# Substitutions in a minibinder against a Nocardioides anti-sigma factor antagonist

The target, an anti-sigma factor antagonist from Nocardioides: MDGFRPDHGPLSAAVDLRAWSGADVVPSVDVHFFWLGSWTIVRVVGEMDIQARELIDRRLDGEVGHLVFELDGVTFMDACGLGVLLDRLRRAREADGVVYLVAPSAPVLRLLELTDSARLFPPIVAADRAVAFLQAADPWTVF

The starting minibinder, 84 residues long: QYFAKFEPLPGDGWARLSVYDEDGEVVETIPEKVRTAEDIEEAIASLRKIKEENEKRPDDAKSRSIVFALRYFIAFLELRLARL

In silico complex, binder last:
Amino acid sequence: MDGFRPDHGPLSAAVDLRAWSGADVVPSVDVHFFWLGSWTIVRVVGEMDIQARELIDRRLDGEVGHLVFELDGVTFMDACGLGVLLDRLRRAREADGVVYLVAPSAPVLRLLELTDSARLFPPIVAADRAVAFLQAADPWTVF
Amino acid sequence: QYFAKFEPLPGDGWARLSVYDEDGEVVETIPEKVRTAEDIEEAIASLRKIKEENEKRPDDAKSRSIVFALRYFIAFLELRLARL
């Protein structure tokens, strides 16, 4: 019974919540990052929620360039996920950058429509046209 | 969690994809020669094979990151080739 001591274990965990929470969090989302010159491409697969926000914020940190969010694999999105998109849009605009949304899934589109947020972004880009937005730049001259 | 960075090296006629772990250490490097149209065609063929091999490991986070990054790497080489 040493592994379970109700008053001792919970109080110890509560004191160290920050470290314990970080260790116990199991991501319900797969986030991919690809850096290309001043562009960062972020693909989100799964649930775009507080866990996704933490992963994206940690990796992007103070970056303020141009962003592309590939959202075709998003199965669920809540206010925290929308907050990521809006925060990154704000930061990009402050640096004369842009944020494009590529192929947002039905859950993403529903939340954007419900919150009237889609109009804050450039026109939504189809998946087969994501690379075409970068087509105007020769890869060798953009890098 | 892994992330990737594309590094064009135009003065050397090379391009490189580097894959990093969450600590920022390089765990994979995929260099390609890209000076001529023939180089680019060979690079595209090589990268498609690497992408296919990594697609066989969908449970591996590094492999998933490589597949994602190679989609863009191949697409940019195809754009370059079309402009020649």

The binder's first strand pairs with the target's strand at F33 to W35, and its second helix lies across target H32, F34, I41 and V131. Charged D30, R43 and E70 border this largely hydrophobic site, and the target's tail, W140 to F143, runs alongside.

Every structure and binding effect here is computed, not measured. Each candidate is compared with the parent, the best design so far.

## A69->M and R83->S

Do A69->M and R83->S help or harm binding? They are predicted to harm it greatly. Binder M69 still meets target F34, as the helix alanine did, while S83 gives up a faint contact with target Q135. The pose shifts: binder F6 and L17 leave F34, and binder R64 loses its salt bridge to target D30. Methionine may crowd F34, though neither substitution is tested alone.

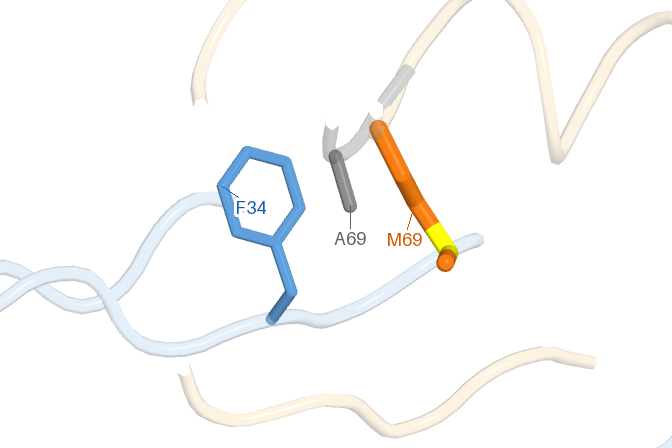
A69->M beside target F34, with the old binder laid onto the new pose, the old side chain gray, the new one orange and the target blue. In every panel, a dashed line is a polar contact in that particular model; the text counts only contacts that most of the models share.

## P8->I and R83->H

Would a candidate with P8->I and R83->H bind more tightly or more loosely than the parent? Neither; it is predicted to bind about as well. Position 8, on the binder's first strand, trades target W140 for F143, and H83 holds no lasting contact. Exchanging one aromatic partner for another may be an even trade. The parent stays.

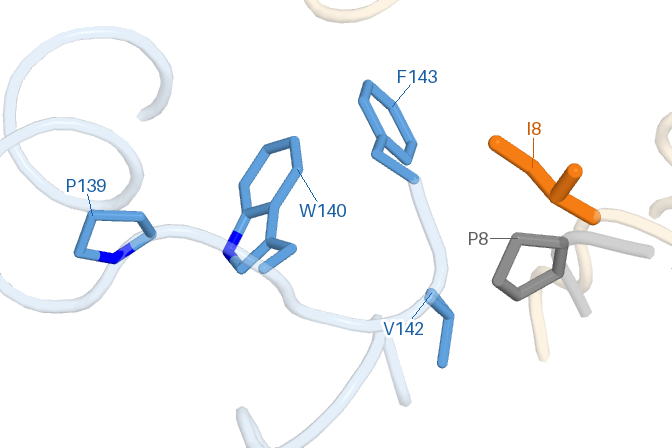
P8->I with target P139, W140, V142 and F143.

## L77->Y

Can the L77->Y candidate out-bind the parent? No, it is predicted to fall far short. L77, in the binder's second helix, has no steady contact with the target, and with tyrosine there the complex cannot be placed reliably. The contacts do not explain this; the larger ring might disturb the binder's own packing.

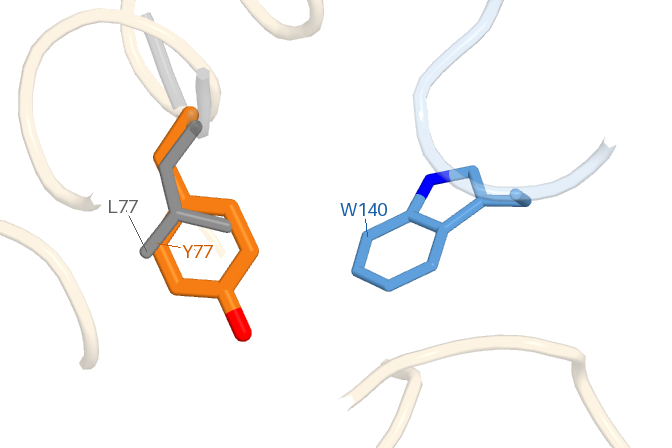
L77->Y near target W140, with the variant laid onto the earlier pose.

## V34->P and A69->I

What do V34->P and A69->I do to binding? They are predicted to weaken it severely, leaving no trustworthy pose. Binder V34 lies in a loop without a stable target contact, whereas A69 rests against target F34. A second enlargement at 69 strengthens the suspicion that room is scarce there, but proline could also distort the loop.

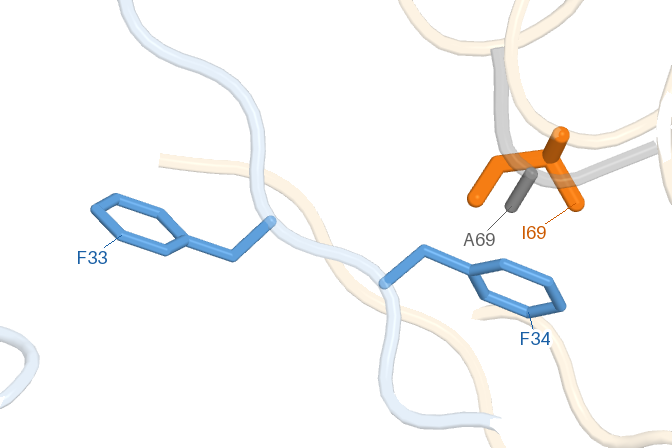
A69->I with target F33 and F34.

## R64->M and R83->D

Is binding tighter or looser with R64->M and R83->D? Looser, in the prediction. Binder R64, on the second helix, forms a salt bridge with target D30; neutral methionine cannot, and only grazes target H32. D83 makes no lasting contact, and binder L17 leaves target F34. New hydrogen bonds from binder Q1 and S65 apparently do not compensate. The lost charge pair is a plausible cause, though not an isolated one.

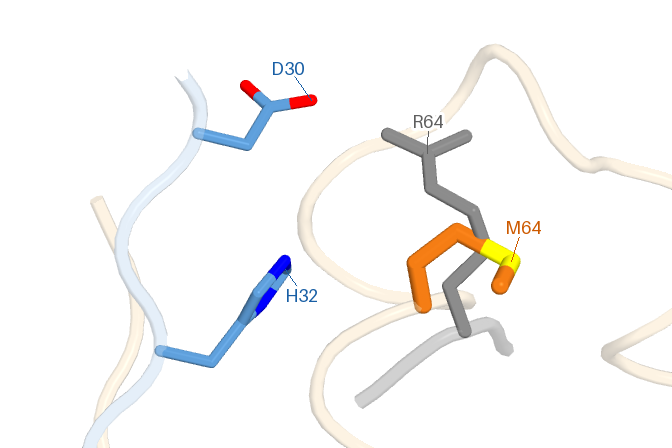
R64->M with target D30 and H32.

## F3->A and Y72->M

Can F3->A with Y72->M beat the parent? No, predicted binding is weaker. On the binder's first strand, A3 still reaches target F33, W35 and R59, but offers much less surface. On the helix, M72 keeps target F34, I41 and V131 while losing tyrosine's hydrogen bond to E70. Either missing ring could account for the decline.

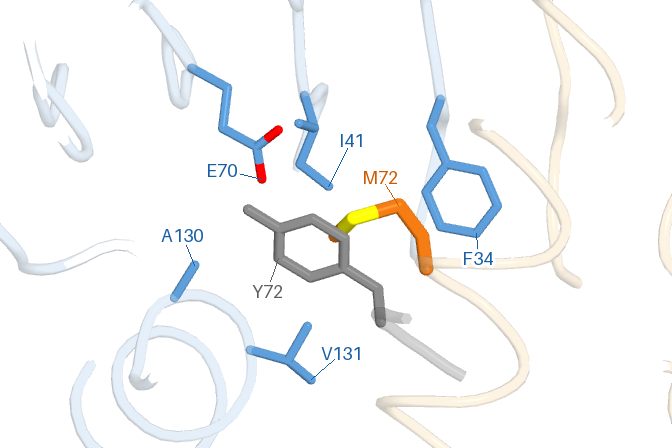
Y72->M with target F34, I41, E70, A130 and V131.

## Q1->Y and P8->I

Do Q1->Y and P8->I help or harm? Neither, really: predicted binding is about level. The binder's terminal glutamine only brushes the target, whereas tyrosine lies against target F33 and R59 and hydrogen-bonds to the latter. I8 adds target P139 and F143 to proline's W140. Extra contacts at the margins need not bring a gain, and the parent stays.

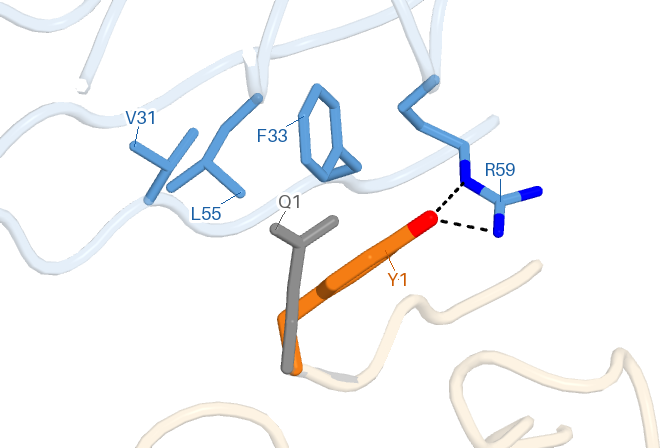
Q1->Y with target V31, F33, L55 and R59.

## P8->A and L77->K

Would P8->A with L77->K tighten or loosen the hold? It is expected to loosen it greatly. Binder A8 loses proline's contact with target W140, K77 stays off the target like the leucine before it, and the pose moves. Position 8 may need more hydrophobic surface than alanine offers, or a charge at 77 may unsettle the binder; the pairing cannot separate these.

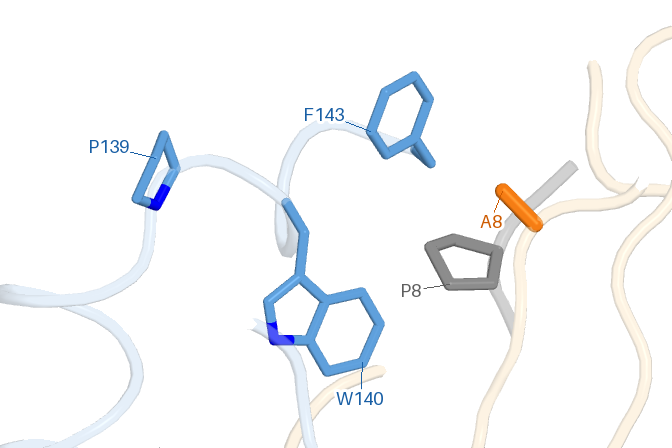
P8->A with target P139, W140 and F143.

## A69->L and Y72->V

Can A69->L with Y72->V outdo the parent? No, it falls far short in the prediction, with no dependable pose. Both helix positions face target F34 in the parent. Leucine adds bulk where alanine fits, while valine lacks tyrosine's reach and its hydroxyl for target E70. All the larger residues at 69 fare badly, although always alongside another substitution.

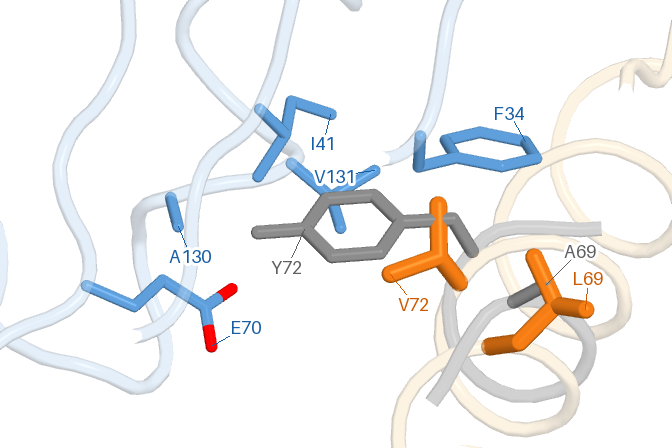
Y72->V and A69->L with target F34, I41, E70, A130 and V131, the variant laid onto the earlier pose.

## F68->M

Does F68->M help or harm? It is predicted to harm. From the binder's helix, F68 spreads over target H32, F33, F34, I41 and R43. Methionine keeps F34, I41 and R43 but lets go of H32 and F33. This lone substitution suggests that a broad, flat ring covers the sheet better than a thin, flexible chain.

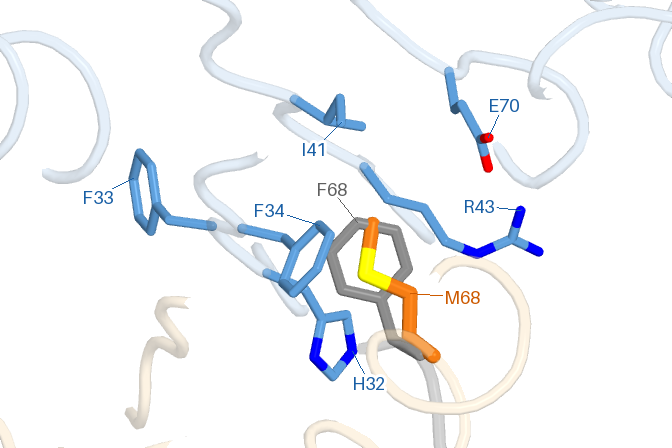
F68->M with target H32, F33, F34, I41, R43 and E70.

## S65->T and F73->W

Does the candidate with S65->T and F73->W bind more tightly or more loosely? More tightly, by prediction. Binder S65 only skims target H32, while T65 hydrogen-bonds to it, perhaps because its methyl group steadies the hydroxyl. F73 has no steady target contact, and the larger W73 just reaches target V142. Binder F76 also settles against target Q135. The two helix substitutions share the credit, and both enter the new parent.

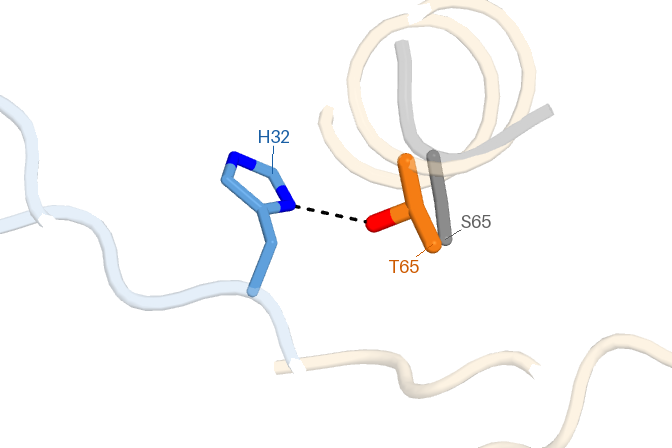
S65->T with target H32.

## K5->L

Can K5->L improve on this new parent? No, it is computed to bind less well. Lysine and leucine both lie against target W35 from the binder's first strand, and binder F6 and R80 even gain contacts with target F143. The contacts leave the loss unexplained. Lysine's long chain and positive charge may suit the tryptophan face better.

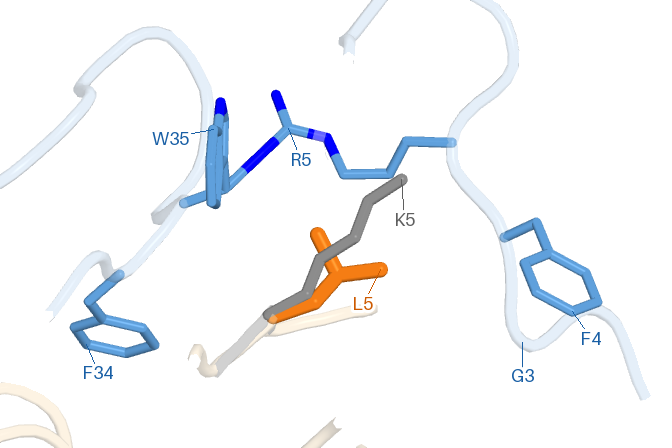
K5->L with target G3, F4, R5, F34 and W35, the old binder laid onto the new pose.

## Q1->N and K5->F

What is the effect of Q1->N with K5->F? A large predicted loss. Binder N1, like glutamine, makes only glancing contacts, and F5 still meets target W35. Again the contacts reveal little. The result fits a preference for lysine over hydrophobic residues at 5, though N1 may contribute.

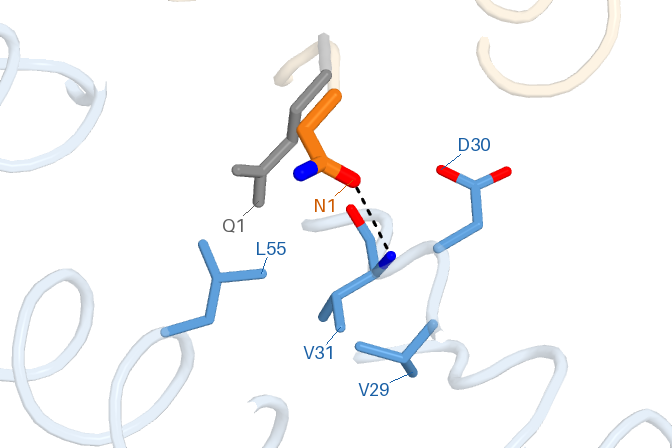
Q1->N with target V29, D30, V31 and L55, the old binder laid onto the new pose.

## Q1->F and L77->M

Do Q1->F and L77->M make binding tighter or looser? Looser, according to the model. Binder F1 turns glutamine's light touches into packing against target F33, L55 and R59, while M77 remains clear of the target. Since leucine 77 has already proved sensitive on its own, its replacement may be the cost, but the contacts cannot say.

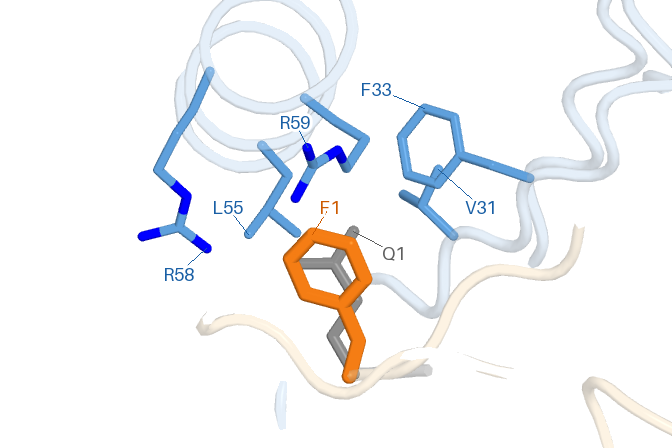
Q1->F with target V31, F33, L55, R58 and R59.

## A15->V

Can A15->V out-bind the parent? No, the prediction puts it behind. On the binder's second strand, alanine lightly touches target V142, whereas valine presses against F143, which binder F6 now also contacts. Added contact does not explain a loss; the branched side chain may crowd the target's tail.

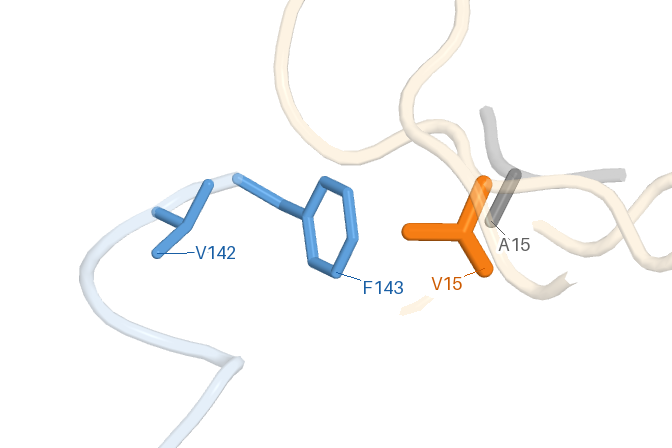
A15->V with target V142 and F143.

## F6->M

Does F6->M help or harm binding? It helps, as modelled. Position 6 on the binder's first strand keeps its backbone pairing with target W35 and its packing against F34 and L36, but exchanges target V142 for F143. Flexible methionine may fit between sheet and tail better than a rigid ring. The gain belongs to this substitution alone, and M6 joins the parent.

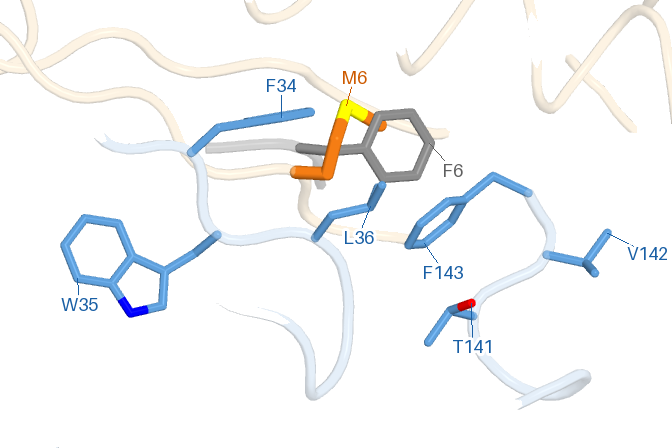
F6->M with target F34, W35, L36, T141, V142 and F143.

## Q1->I and A4->Y

Would Q1->I with A4->Y bind more tightly or more loosely? Far more loosely, the prediction says, and no reliable pose emerges. Binder Q1 is peripheral, but A4 hydrogen-bonds through its backbone to target F33 and W35, with its methyl against F34. Tyrosine may be too large to let the strands pair, although its effect is not separated from that of I1.

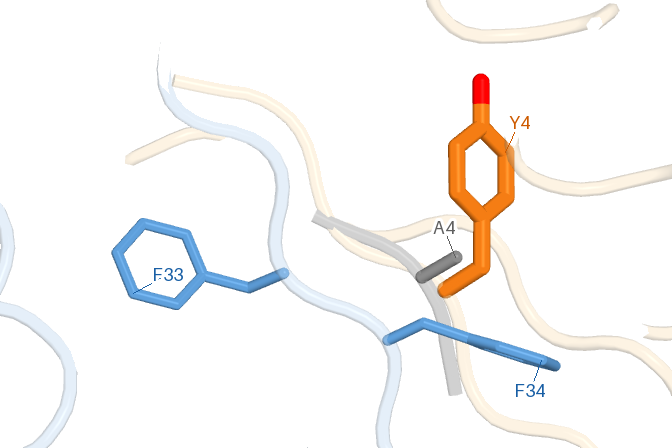
A4->Y with target F33 and F34, the variant laid onto the earlier pose.

## F76->L and L79->I

Can F76->L with L79->I surpass the parent? Yes, it is predicted to. On the binder's helix, F76 contacts target L36, V131 and Q135; leucine keeps Q135 and turns to W140 and F143. I79 retains leucine's partners, target V131, A132 and Q135. The smaller residue at 76 may make room for the tail, but the gain belongs to the pair, and both are kept.

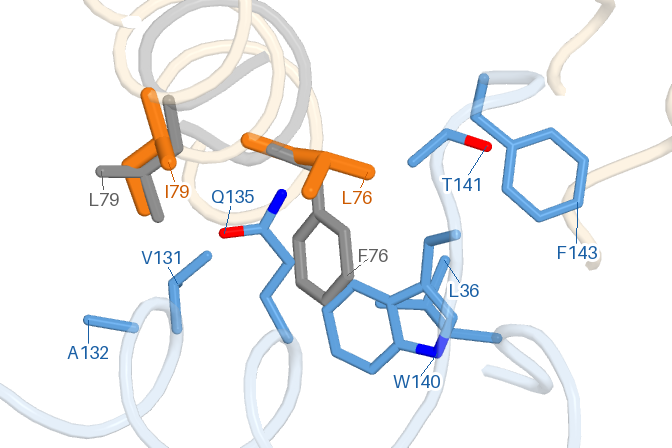
F76->L and L79->I with target L36, V131, A132, Q135, W140, T141 and F143.

## The resulting design

The best design overall carries F6->M, S65->T, F73->W, F76->L and L79->I. It is predicted to bind far better than the start, with a confidently modelled interface.

Its sequence: QYFAKMEPLPGDGWARLSVYDEDGEVVETIPEKVRTAEDIEEAIASLRKIKEENEKRPDDAKSRTIVFALRYWIALLEIRLARL

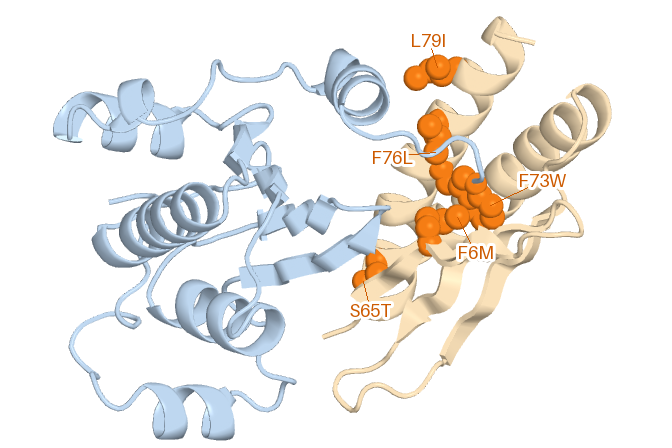
The final complex, with the target pale blue, the binder pale orange and side chains that differ from the start as orange spheres.

## What this target wants from a binder

The predictions favor a binder strand that pairs with target F33 to W35, using a small A4, lysine at 5 and flexible methionine at 6, with F3 against target F33, W35 and R59. On the binder's helix, they favor aromatic F68 and Y72 around target F34, with a small A69 between them. Polar partners complete that face: binder R64 for target D30, T65 for H32, and the Y72 hydroxyl for E70.

Farther along, the preferred design sets binder I79 against target V131, A132 and Q135, and gathers M6, P8, A15, W73 and L76 around target F143. Fit seems to matter more than bulk here. The evidence is most direct at binder positions 5, 6, 15, 68 and 77, each changed alone.

The predictions argue against enlarging binder positions 4, 15 or 69, putting a hydrophobic residue at 5, or giving up the ring at 68 or 72 or the charge at 64. They show no benefit from extra packing at position 1, and they favor leaving binder L77 in place, even though it makes no steady contact with the target.